Biochemist: One arginine catches my eye in this target, a DUF1330 domain-containing protein. It sits on a strand with an aspartate right beside it. Here are the two chains.

Target: MSKAYWVSCYREISDPKKYASYIQLAIPAIAAGGGVFLARDVAAYAYEDGQQDRTIIIEFPDLESARATHDGEAYAAALEALGDGAVRDIRLVGGVSQA

Starting nanobody: QVQLVESGGGLVQAGDSLRLSCAASGRADYIMVVAWFRQAPGKEREFVAAIRWNRGRTYYADSVRGRFTISKDNAKNTVNLRMNSLKSEDTAIYYCAATYSDDYYVVLSADLLAYWGQGTQVTVSS

A model of the two together, with the target as the first chain:
């Protein structure tokens, strides 16, 4: 099984209070699903259509665990707290296979 | 849940130094930022200083820059605020606060911090 990656590129944070509430719920939910943060900062550089905004990379043991985390009840509560407070481009992708 | 406990407050004279400590326990391993706020009687709670847990980057309100130093002790899981050259206007209840967010904008507003200690009184007499 290959590792998988949750990549989140923020486009806008329009409601900092909703965003803060989301974070308090999302971090434990992601950790419980086996997620480990590899990158979590404002992008140092942006190219082409990239934006110099928050960029998140989370590693999971496999794609199934990443998807189960995103679709699970704990993360659903985080999404409810977020509401319309941010716009993100979120992608779950399998890593390349390793020998 | 995170539990935060402040210590080190007291009565001092203007010009003195004082060191506050904030001890974190519980699910403290998710904390990304610890901040100090203060509240004088009849005033709103105001930002004093903050530190990012992983990278040690520090932030200070203009009113304390150059006089106060925030630092962390990874071995003890504590954050310290060294307050030098204290003035009577530094008299306040000092609160430790924490969040799992590492966004800089969050640390500038008390509304956006999830966990708070009980506070420790600092009184600076002239």
């Amino acid at each position: 099984m290959s590792k998988a990656y949750w990549v989140s590129c923020y486009r806008e944070i329009s409601d900092p209070k909703k965003y803060a509430s989301y974070i308090q719920l999302a971090i434990p939910a992601i950790a419980a699903g086996g997620g480990v943060f590899l990158a979590r900062d404002v992008a140092a550089y942006a190219y082409e259509d990239g934006q110099q905004d928050r960029t998140i990379i989370i590693e999971f043991p496999d794609l199934e665990s990443a998807r189960a985390t995103h679709d699970g009840e704990a993360y659903a509560a985080a999404l409810e707290a977020l509401g319309d407070g941010a716009v993100r481009d979120i992608r779950l992708v399998g890593g390349v296979s390793q020998a | 849940q995170v539990q935060l406990v402040e210590s080190g407050g007291g009565l001092v004279q203007a010009g003195d130094s004082l060191r506050l400590s904030c001890a974190a326990s519980g699910r403290a391993d998710y904390i990304m930022v610890v901040a100090w706020f203060r509240q004088a009687p009849g005033k709103e709670r105001e930002f004093v200083a903050a530190i990012r847990w992983n990278r040690g980057r520090t932030y200070y309100a203009d009113s304390v820059r150059g006089r106060f130093t925030i630092s962390k002790d990874n071995a003890k899981n504590t954050v310290n605020l060294r307050m030098n050259s204290l003035k009577s206007e530094d008299t306040a209840i000092y609160y430790c606060a924490a969040t799992y967010s590492d966004d800089y904008y969050v640390v500038l507003s008390a509304d956006l911090l999830a966990y708070w200690g009980q506070g420790t009184q600092v009184t600076v007499s002239s």

Structural biologist: Numbering runs sequentially along each chain, and every mutation is in the nanobody. The structures and binding outcomes are all predictions, with no measured affinities behind them. The starting sequence is our working design, and it has no reliable pose on the target.

Biochemist: So there are no old contacts to go on. If we make T to I at position 99 and Y to N at position 100, both in CDR3, do we lose affinity?

Structural biologist: Yes, predicted affinity falls. The variant has no dependable pose either, so contacts can't tell us why.

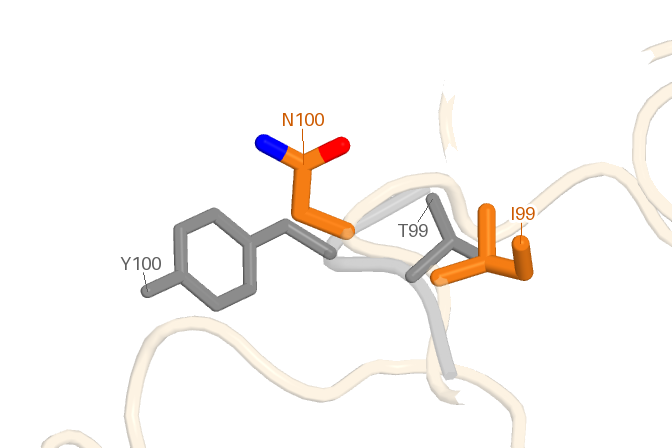
T to I at position 99 and Y to N at position 100, with the old binder overlaid on the new pose and no target residue near enough to draw; close-ups show old side chains gray, new ones orange and target residues blue. These views use one predicted model apiece and draw its polar contacts as dashes; only those that persist from model to model count as bonds in the text.

Biochemist: Take R to H at position 55 in CDR2, with D to Y at position 102 and D to I at position 103 in CDR3. Would I regret ordering that?

Structural biologist: Probably; modelled binding gets worse. Three charged side chains are replaced, but with no settled pose I can't say what they were doing.

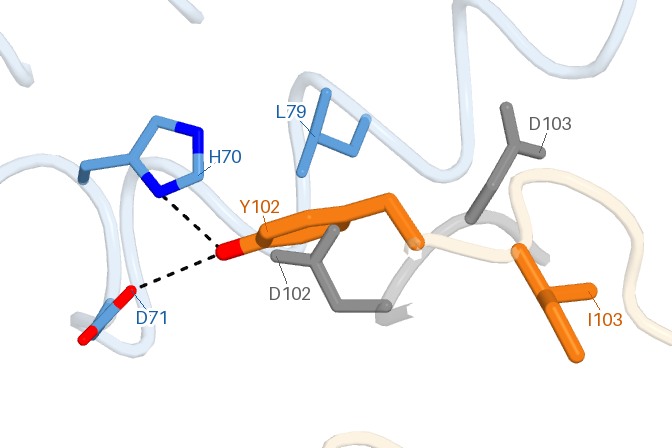
D to Y at position 102 and D to I at position 103 near target H70, D71 and L79, with the old binder overlaid on the new pose.

Biochemist: What about Y to D at position 30 in CDR1, Y to F at position 100 and S to N at position 101? Weaker than the working design, or stronger?

Structural biologist: Weaker, the prediction says. The placement remains uncertain and offers no explanation.

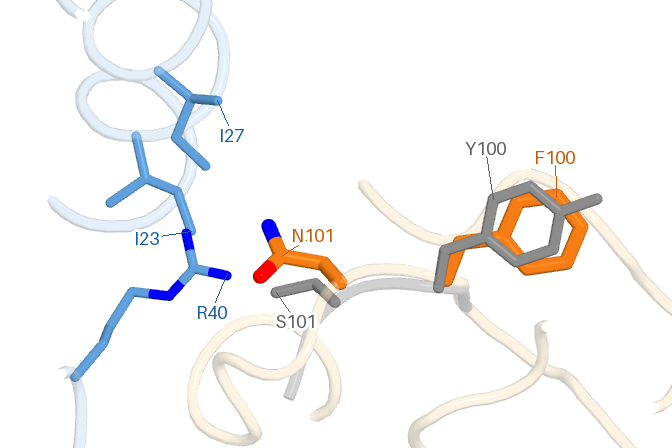
Y to F at position 100 and S to N at position 101 near target I23, I27 and R40, with the old binder overlaid on the new pose.

Biochemist: Give me a verdict on R to I at position 52 and R to K at position 55, in CDR2, plus Y to N at position 100.

Structural biologist: Decline, as computed. There is still no pose to interpret, and we keep the starting sequence.

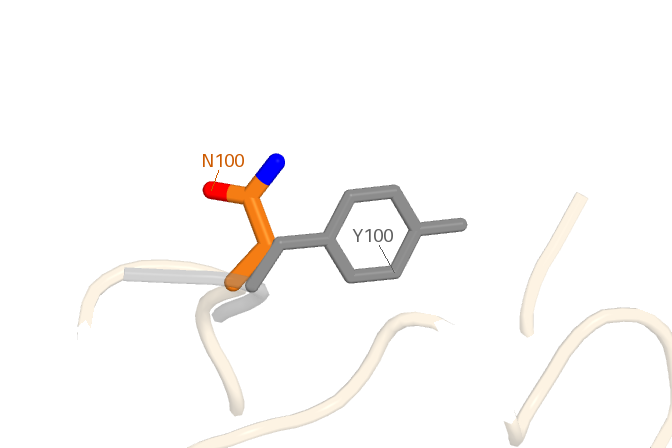
Y to N at position 100, with the old binder overlaid on the new pose and no target residue within drawing range.

Biochemist: Now three tyrosines with no assigned contacts: Y to L at position 30, Y to F at position 100 and Y to V at position 105. Do we lose affinity?

Structural biologist: No, we are predicted to gain it, and a credible pose appears. L30 and F100 both lie against the target's helical I27 and P28. F100 also touches target Q24, and its backbone hydrogen-bonds to target R40, the arginine you noticed. V105 rests on target P16. These nonpolar side chains plausibly suit a largely nonpolar helical surface, though none can take sole credit. This becomes the working design.

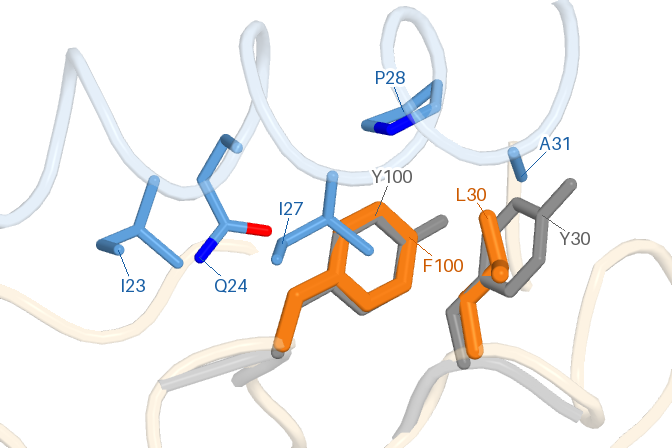
Y to F at position 100 and Y to L at position 30, with target I23, Q24, I27, P28 and A31.

Biochemist: In CDR3, D103 leans on target Y19, Y104 has no steady partner, and V105 has that proline. Would I regret D to Y at position 103, Y to D at position 104 and V to A at position 105?

Structural biologist: Probably; predicted binding worsens. Y103 reaches target I13, P16 and Y19, but D104 finds no lasting partner and A105 loses the proline. The binder's L112 picks up target A20, while L30 leaves target P28, V106 leaves target Y19, and R52 approaches the like-charged target R54. The lost packing and the repulsion may outweigh the gains.

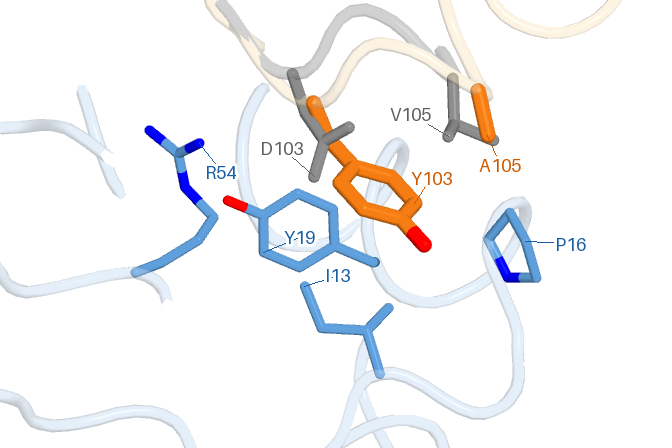
D to Y at position 103 and V to A at position 105, with target I13, P16, Y19 and R54.

Biochemist: F100 covers target Q24, I27 and P28, and A114 in CDR3 also touches Q24. With F to N at position 100 and A to G at position 114, is binding weaker or stronger?

Structural biologist: Much weaker in the prediction, with no trustworthy pose left. Asparagine probably can't replace a ring's broad nonpolar surface, and glycine may loosen the loop.

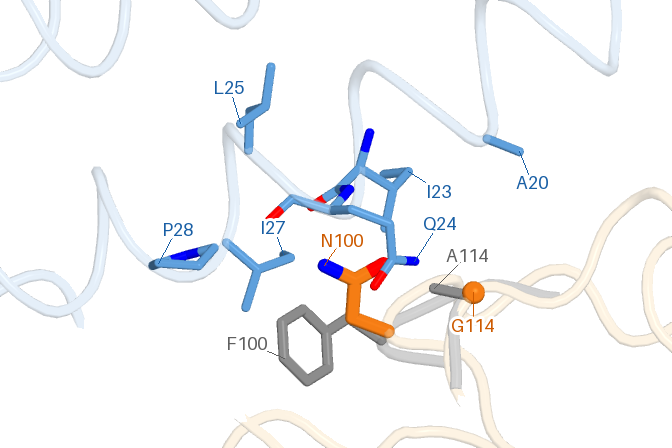
F to N at position 100 and A to G at position 114 overlaid on the earlier pose, with target A20, I23, Q24, L25, I27 and P28.

Biochemist: Same two residues, same contacts: F to Y at position 100 and A to P at position 114. One word?

Structural biologist: Unchanged, or nearly so, as modelled. Y100 keeps the packing and the backbone bond to target R40, and P114 still meets target Q24, so there seems to be room for both. The binder's D103 adds a salt bridge to target R54, with no clear payoff. The working design stays as it is.

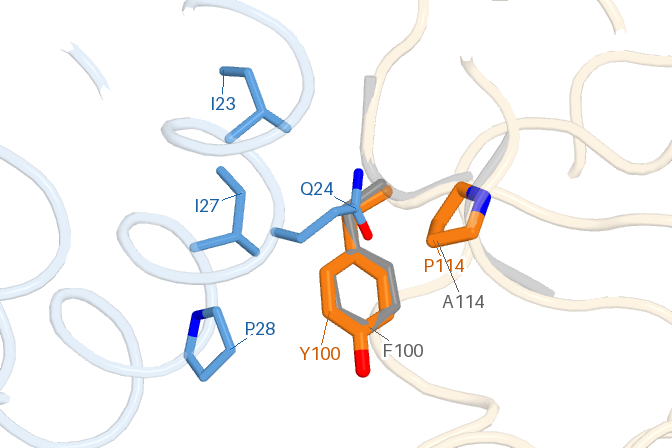
F to Y at position 100 and A to P at position 114, with target I23, Q24, I27 and P28.

Biochemist: L30 sits on target I27 and P28, R55 pairs with target D41, and S101 touches target I23. If we make L to Q at position 30, R to Q at position 55 and S to T at position 101, does affinity drop?

Structural biologist: Yes, predicted affinity falls sharply, and the pose becomes unreliable. Glutamine is polar for that patch and can't form the salt bridge, while threonine may crowd the serine's spot. Any of these could be responsible.

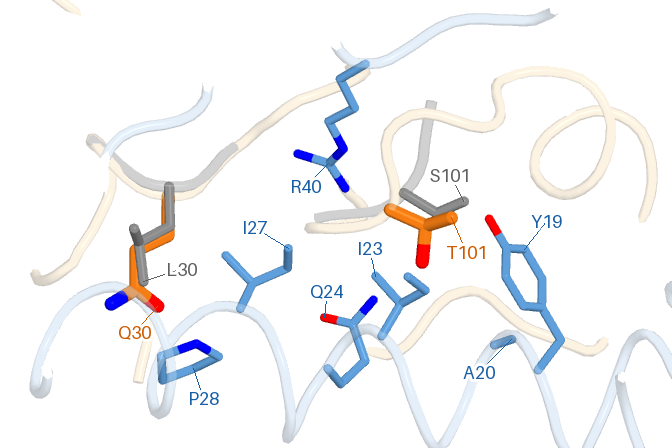
S to T at position 101 and L to Q at position 30 overlaid on the earlier pose, with target Y19, A20, I23, Q24, I27, P28 and R40.

Biochemist: In CDR1, R27 grazes target A31 and V33 has no stable target contact, while A114 touches target Q24. Would I regret R to K at position 27, V to A at position 33 and A to P at position 114?

Structural biologist: No, predicted binding improves greatly, and we carry all three forward. Neither K27 nor A33 holds on to the target, and P114 stays on Q24. The new contacts are elsewhere: binder N54 hydrogen-bonds to the backbone of target R40, and D103 gains a hydrogen bond to target Y19 and a salt bridge to target R54. Perhaps the loops settle better. The proline brought no gain alongside Y100, so I can't simply credit it.

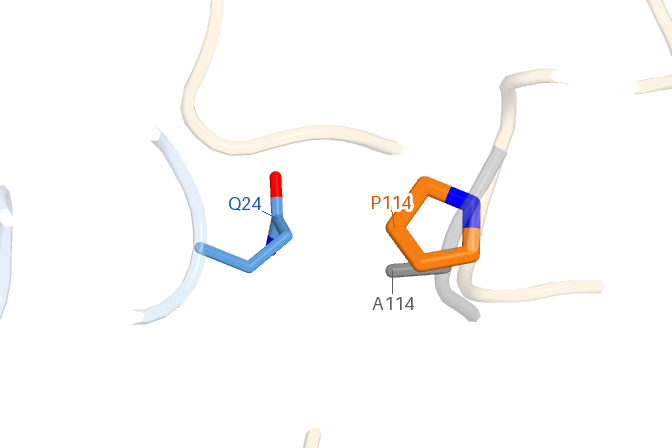
A to P at position 114, with target Q24.

Biochemist: R55 forms a salt bridge with target D41, and D102 forms one with target R54. Does R to D at position 55 with D to L at position 102 bind weaker or stronger?

Structural biologist: Far weaker, by prediction. D55 puts a negative charge beside target D41, and L102 lies against target R40 with no charge to offer. Binder N54 also loses its hydrogen bond, and V105 comes off target Y19. These strand residues appear to need opposite charges facing them.

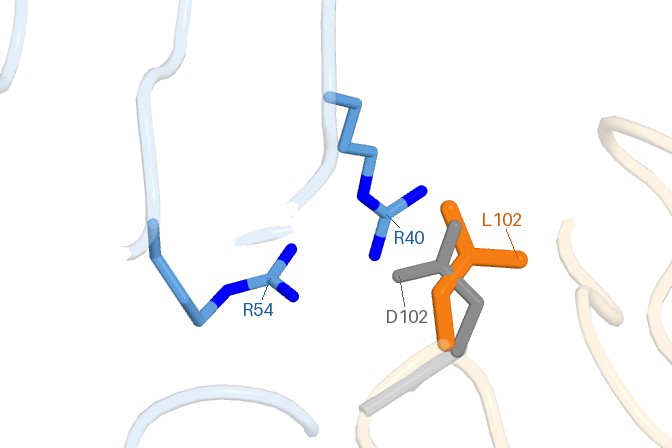
D to L at position 102, with target R40 and R54.

Biochemist: R52 also pairs with target D41, and L112 in CDR3 covers target P16 and K17. A verdict on R to L at position 52 with L to V at position 112?

Structural biologist: Decline, and a large one in the model. L52 has no persistent contact. The shorter V112 touches target K17 and A20 but leaves P16, which V105 loses too. Giving up both a charge pair and the cover over that proline is the likely cost.

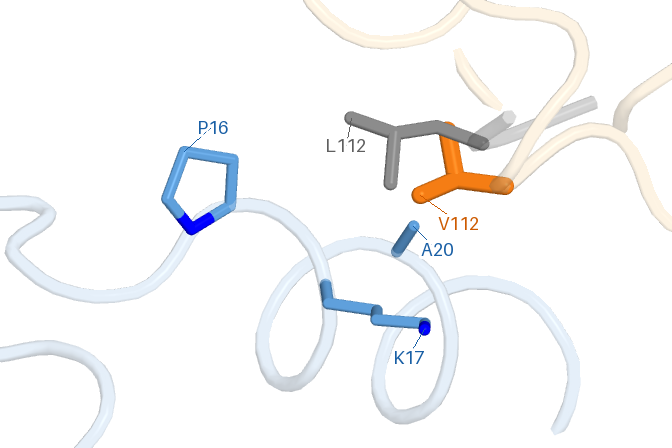
L to V at position 112, with target P16, K17 and A20.

Biochemist: L30 is on target I27 and P28, and D102 pairs with target R54. Do we lose affinity with L to M at position 30 and D to E at position 102?

Structural biologist: Yes, computed affinity drops steeply, and no convincing pose survives. Both mutations keep the general chemistry, so shape or reach may matter at one or both positions.

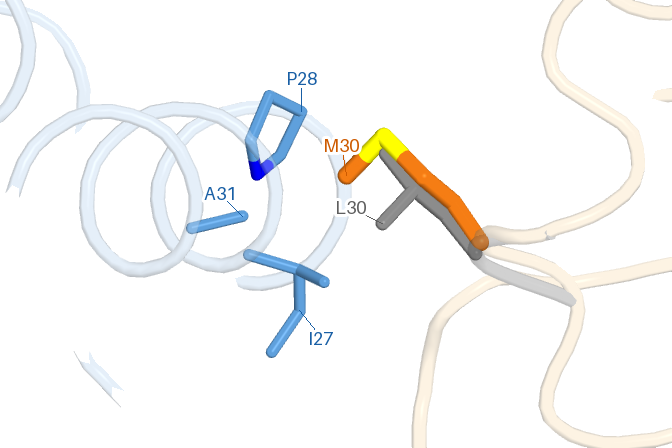
L to M at position 30 overlaid on the earlier pose, with target I27, P28 and A31.

Biochemist: S101 touches target I23, P114 rests on target Q24, and Y115 just brushes Q24. Would I regret S to N at position 101, P to R at position 114 and Y to I at position 115?

Structural biologist: Probably; predicted binding is much worse, and the pose is in doubt. Larger residues at 101 and 114 may not fit against the helix, though the lost tyrosine could contribute.

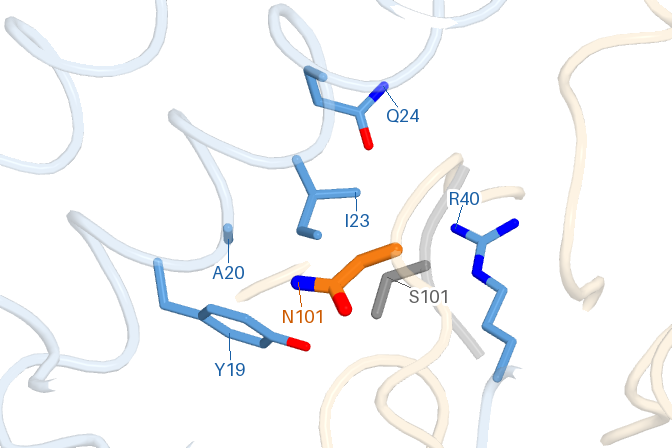
S to N at position 101 overlaid on the earlier pose, with target Y19, A20, I23, Q24 and R40.

Biochemist: M32 in CDR1 lies against target R40, R52 pairs with target D41, and P114 meets target Q24. Weaker or stronger with M to D at position 32, R to H at position 52 and P to T at position 114?

Structural biologist: Much weaker, the model says, with no secure pose. An aspartate near an arginine sounds attractive, but target D41 is next door, and the methionine's packing is gone. Histidine, shorter and mostly neutral, is probably a poor substitute for R52 as well.

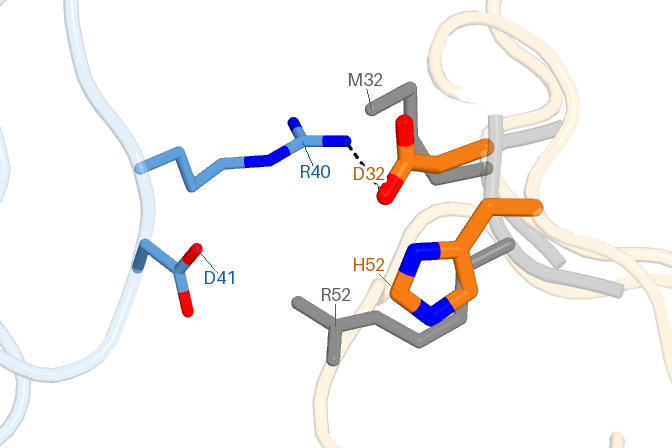
M to D at position 32 and R to H at position 52, with target R40 and D41.

Biochemist: D102 and D103 both pair with target R54, and D103 hydrogen-bonds to target Y19. A verdict on D to Q at position 102 with D to E at position 103?

Structural biologist: Decline, predicted to be severe, and the placement turns uncertain. One charge disappears and the other moves a carbon farther out, which could upset a closely spaced network.

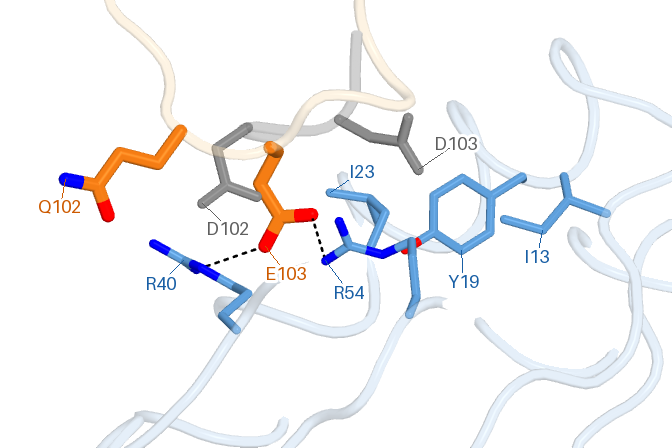
D to E at position 103 and D to Q at position 102 overlaid on the earlier pose, with target I13, Y19, I23, R40 and R54.

Biochemist: L30 contacts target I27 and P28, R57 in CDR2 pairs with target D41, and S101 contacts target I23. Do we lose affinity with L to K at position 30, R to E at position 57 and S to V at position 101?

Structural biologist: Yes, predicted affinity falls a long way, with no pose I'd trust. Lysine would bring charge to a nonpolar patch, glutamate would repel D41, and valine may be too bulky. I can't separate their effects.

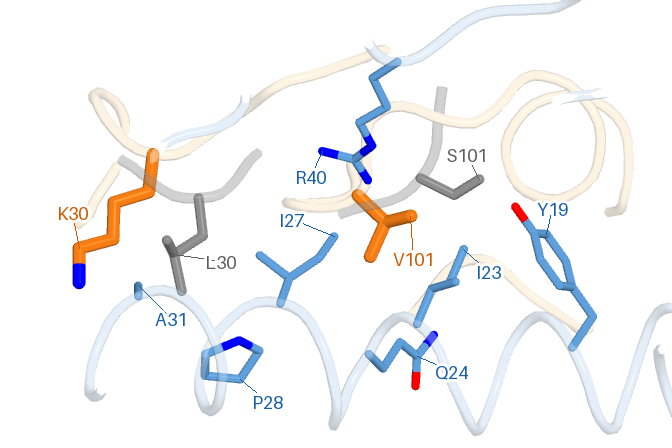
S to V at position 101 and L to K at position 30 overlaid on the earlier pose, with target Y19, I23, Q24, I27, P28, A31 and R40.

Biochemist: F100 lies across target Q24, I27 and P28, with backbone hydrogen bonds to Q24 and R40. V105 touches target P16 and Y19. Would I regret F to Y at position 100 with V to I at position 105?

Structural biologist: No, modelled binding improves, and this becomes the working design. Both residues keep their partners, and binder L112 adds target A20. Isoleucine may fill the space by P16 and Y19 more snugly. Y100 made little difference in an earlier round, which hints at I105, but neither mutation appears alone.

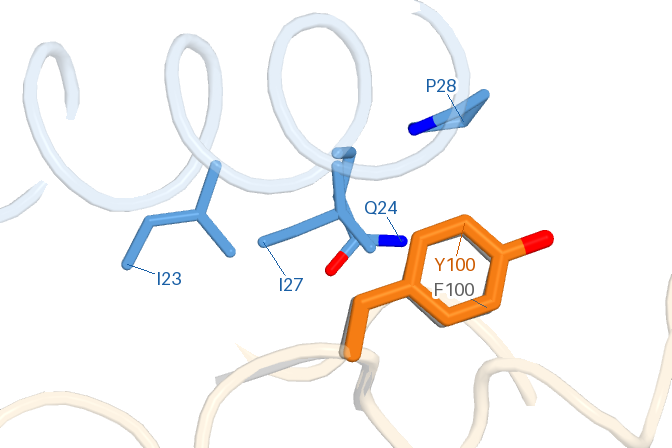
F to Y at position 100, with target I23, Q24, I27 and P28.

Biochemist: M32 rests on target R40, and D103 has its hydrogen bond to target Y19 and salt bridge to target R54. Weaker or stronger with M to Q at position 32 and D to Y at position 103?

Structural biologist: Far weaker, as predicted. Q32 still touches R40, and Y103 lies against target I13, Y19 and R54, but both of the aspartate's polar bonds are gone. Binder I105 leaves target Y19 and L112 leaves target A20, although R52 regains a salt bridge to target D41. A ring seems a poor exchange for that carboxylate.

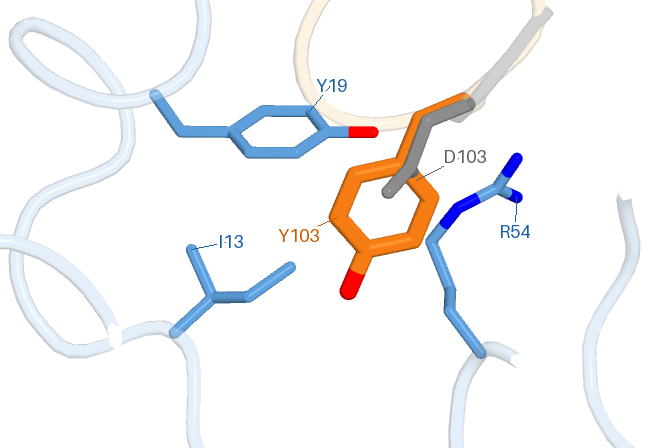
D to Y at position 103, with target I13, Y19 and R54.

Biochemist: Which design comes out best overall?

Structural biologist: The working design we now hold: QVQLVESGGGLVQAGDSLRLSCAASGKADLIMAVAWFRQAPGKEREFVAAIRWNRGRTYYADSVRGRFTISKDNAKNTVNLRMNSLKSEDTAIYYCAATYSDDYIVVLSADLLPYWGQGTQVTVSS

It differs from the start by K27, L30, A33, I105 and P114, with position 100 back to tyrosine. It has a confidently modelled interface and is predicted to bind far better than the start.

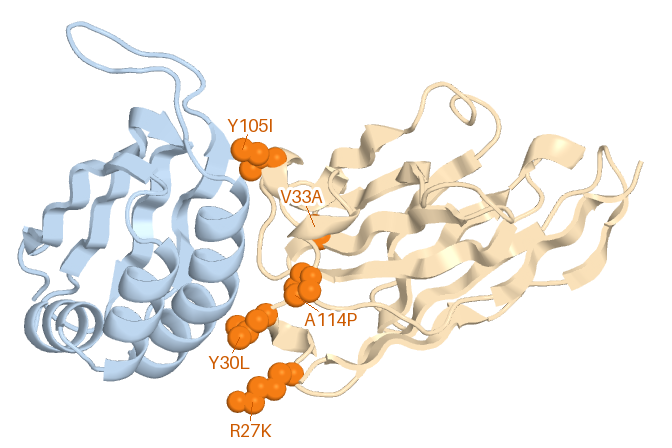
The whole final complex, with the target pale blue, the binder pale orange and side chains that differ from the start as orange spheres.

Biochemist: So what does this target want from a binder?

Structural biologist: On the helical surface, the predictions favor well-fitted nonpolar packing. That means leucine at binder position 30 and an aromatic ring at 100 over target I27 and P28, and I105, V106 and L112 around target P16, Y19 and A20. They favor a small serine at 101 against target I23, with T99 hydrogen-bonding to target Q24 and P114 resting on it.

On the strands, they favor complementary charge. Binder D102 pairs with target R40 and R54, D103 with target R54 while hydrogen-bonding to Y19, and R55 with target D41. M32 and N54 hold target R40 by packing and a bond to its backbone. Binder R52 and R57 seem worth keeping, though their bridges to D41 come and go.

The predictions disfavor acids facing target D41, polar residues at 30, losing the ring at 100, enlarging 101, trimming 105 or 112 too far, and replacing either CDR3 aspartate at 102 and 103, even with glutamate. These mutations all come in groups, so the pattern is firmer than any single residue's share.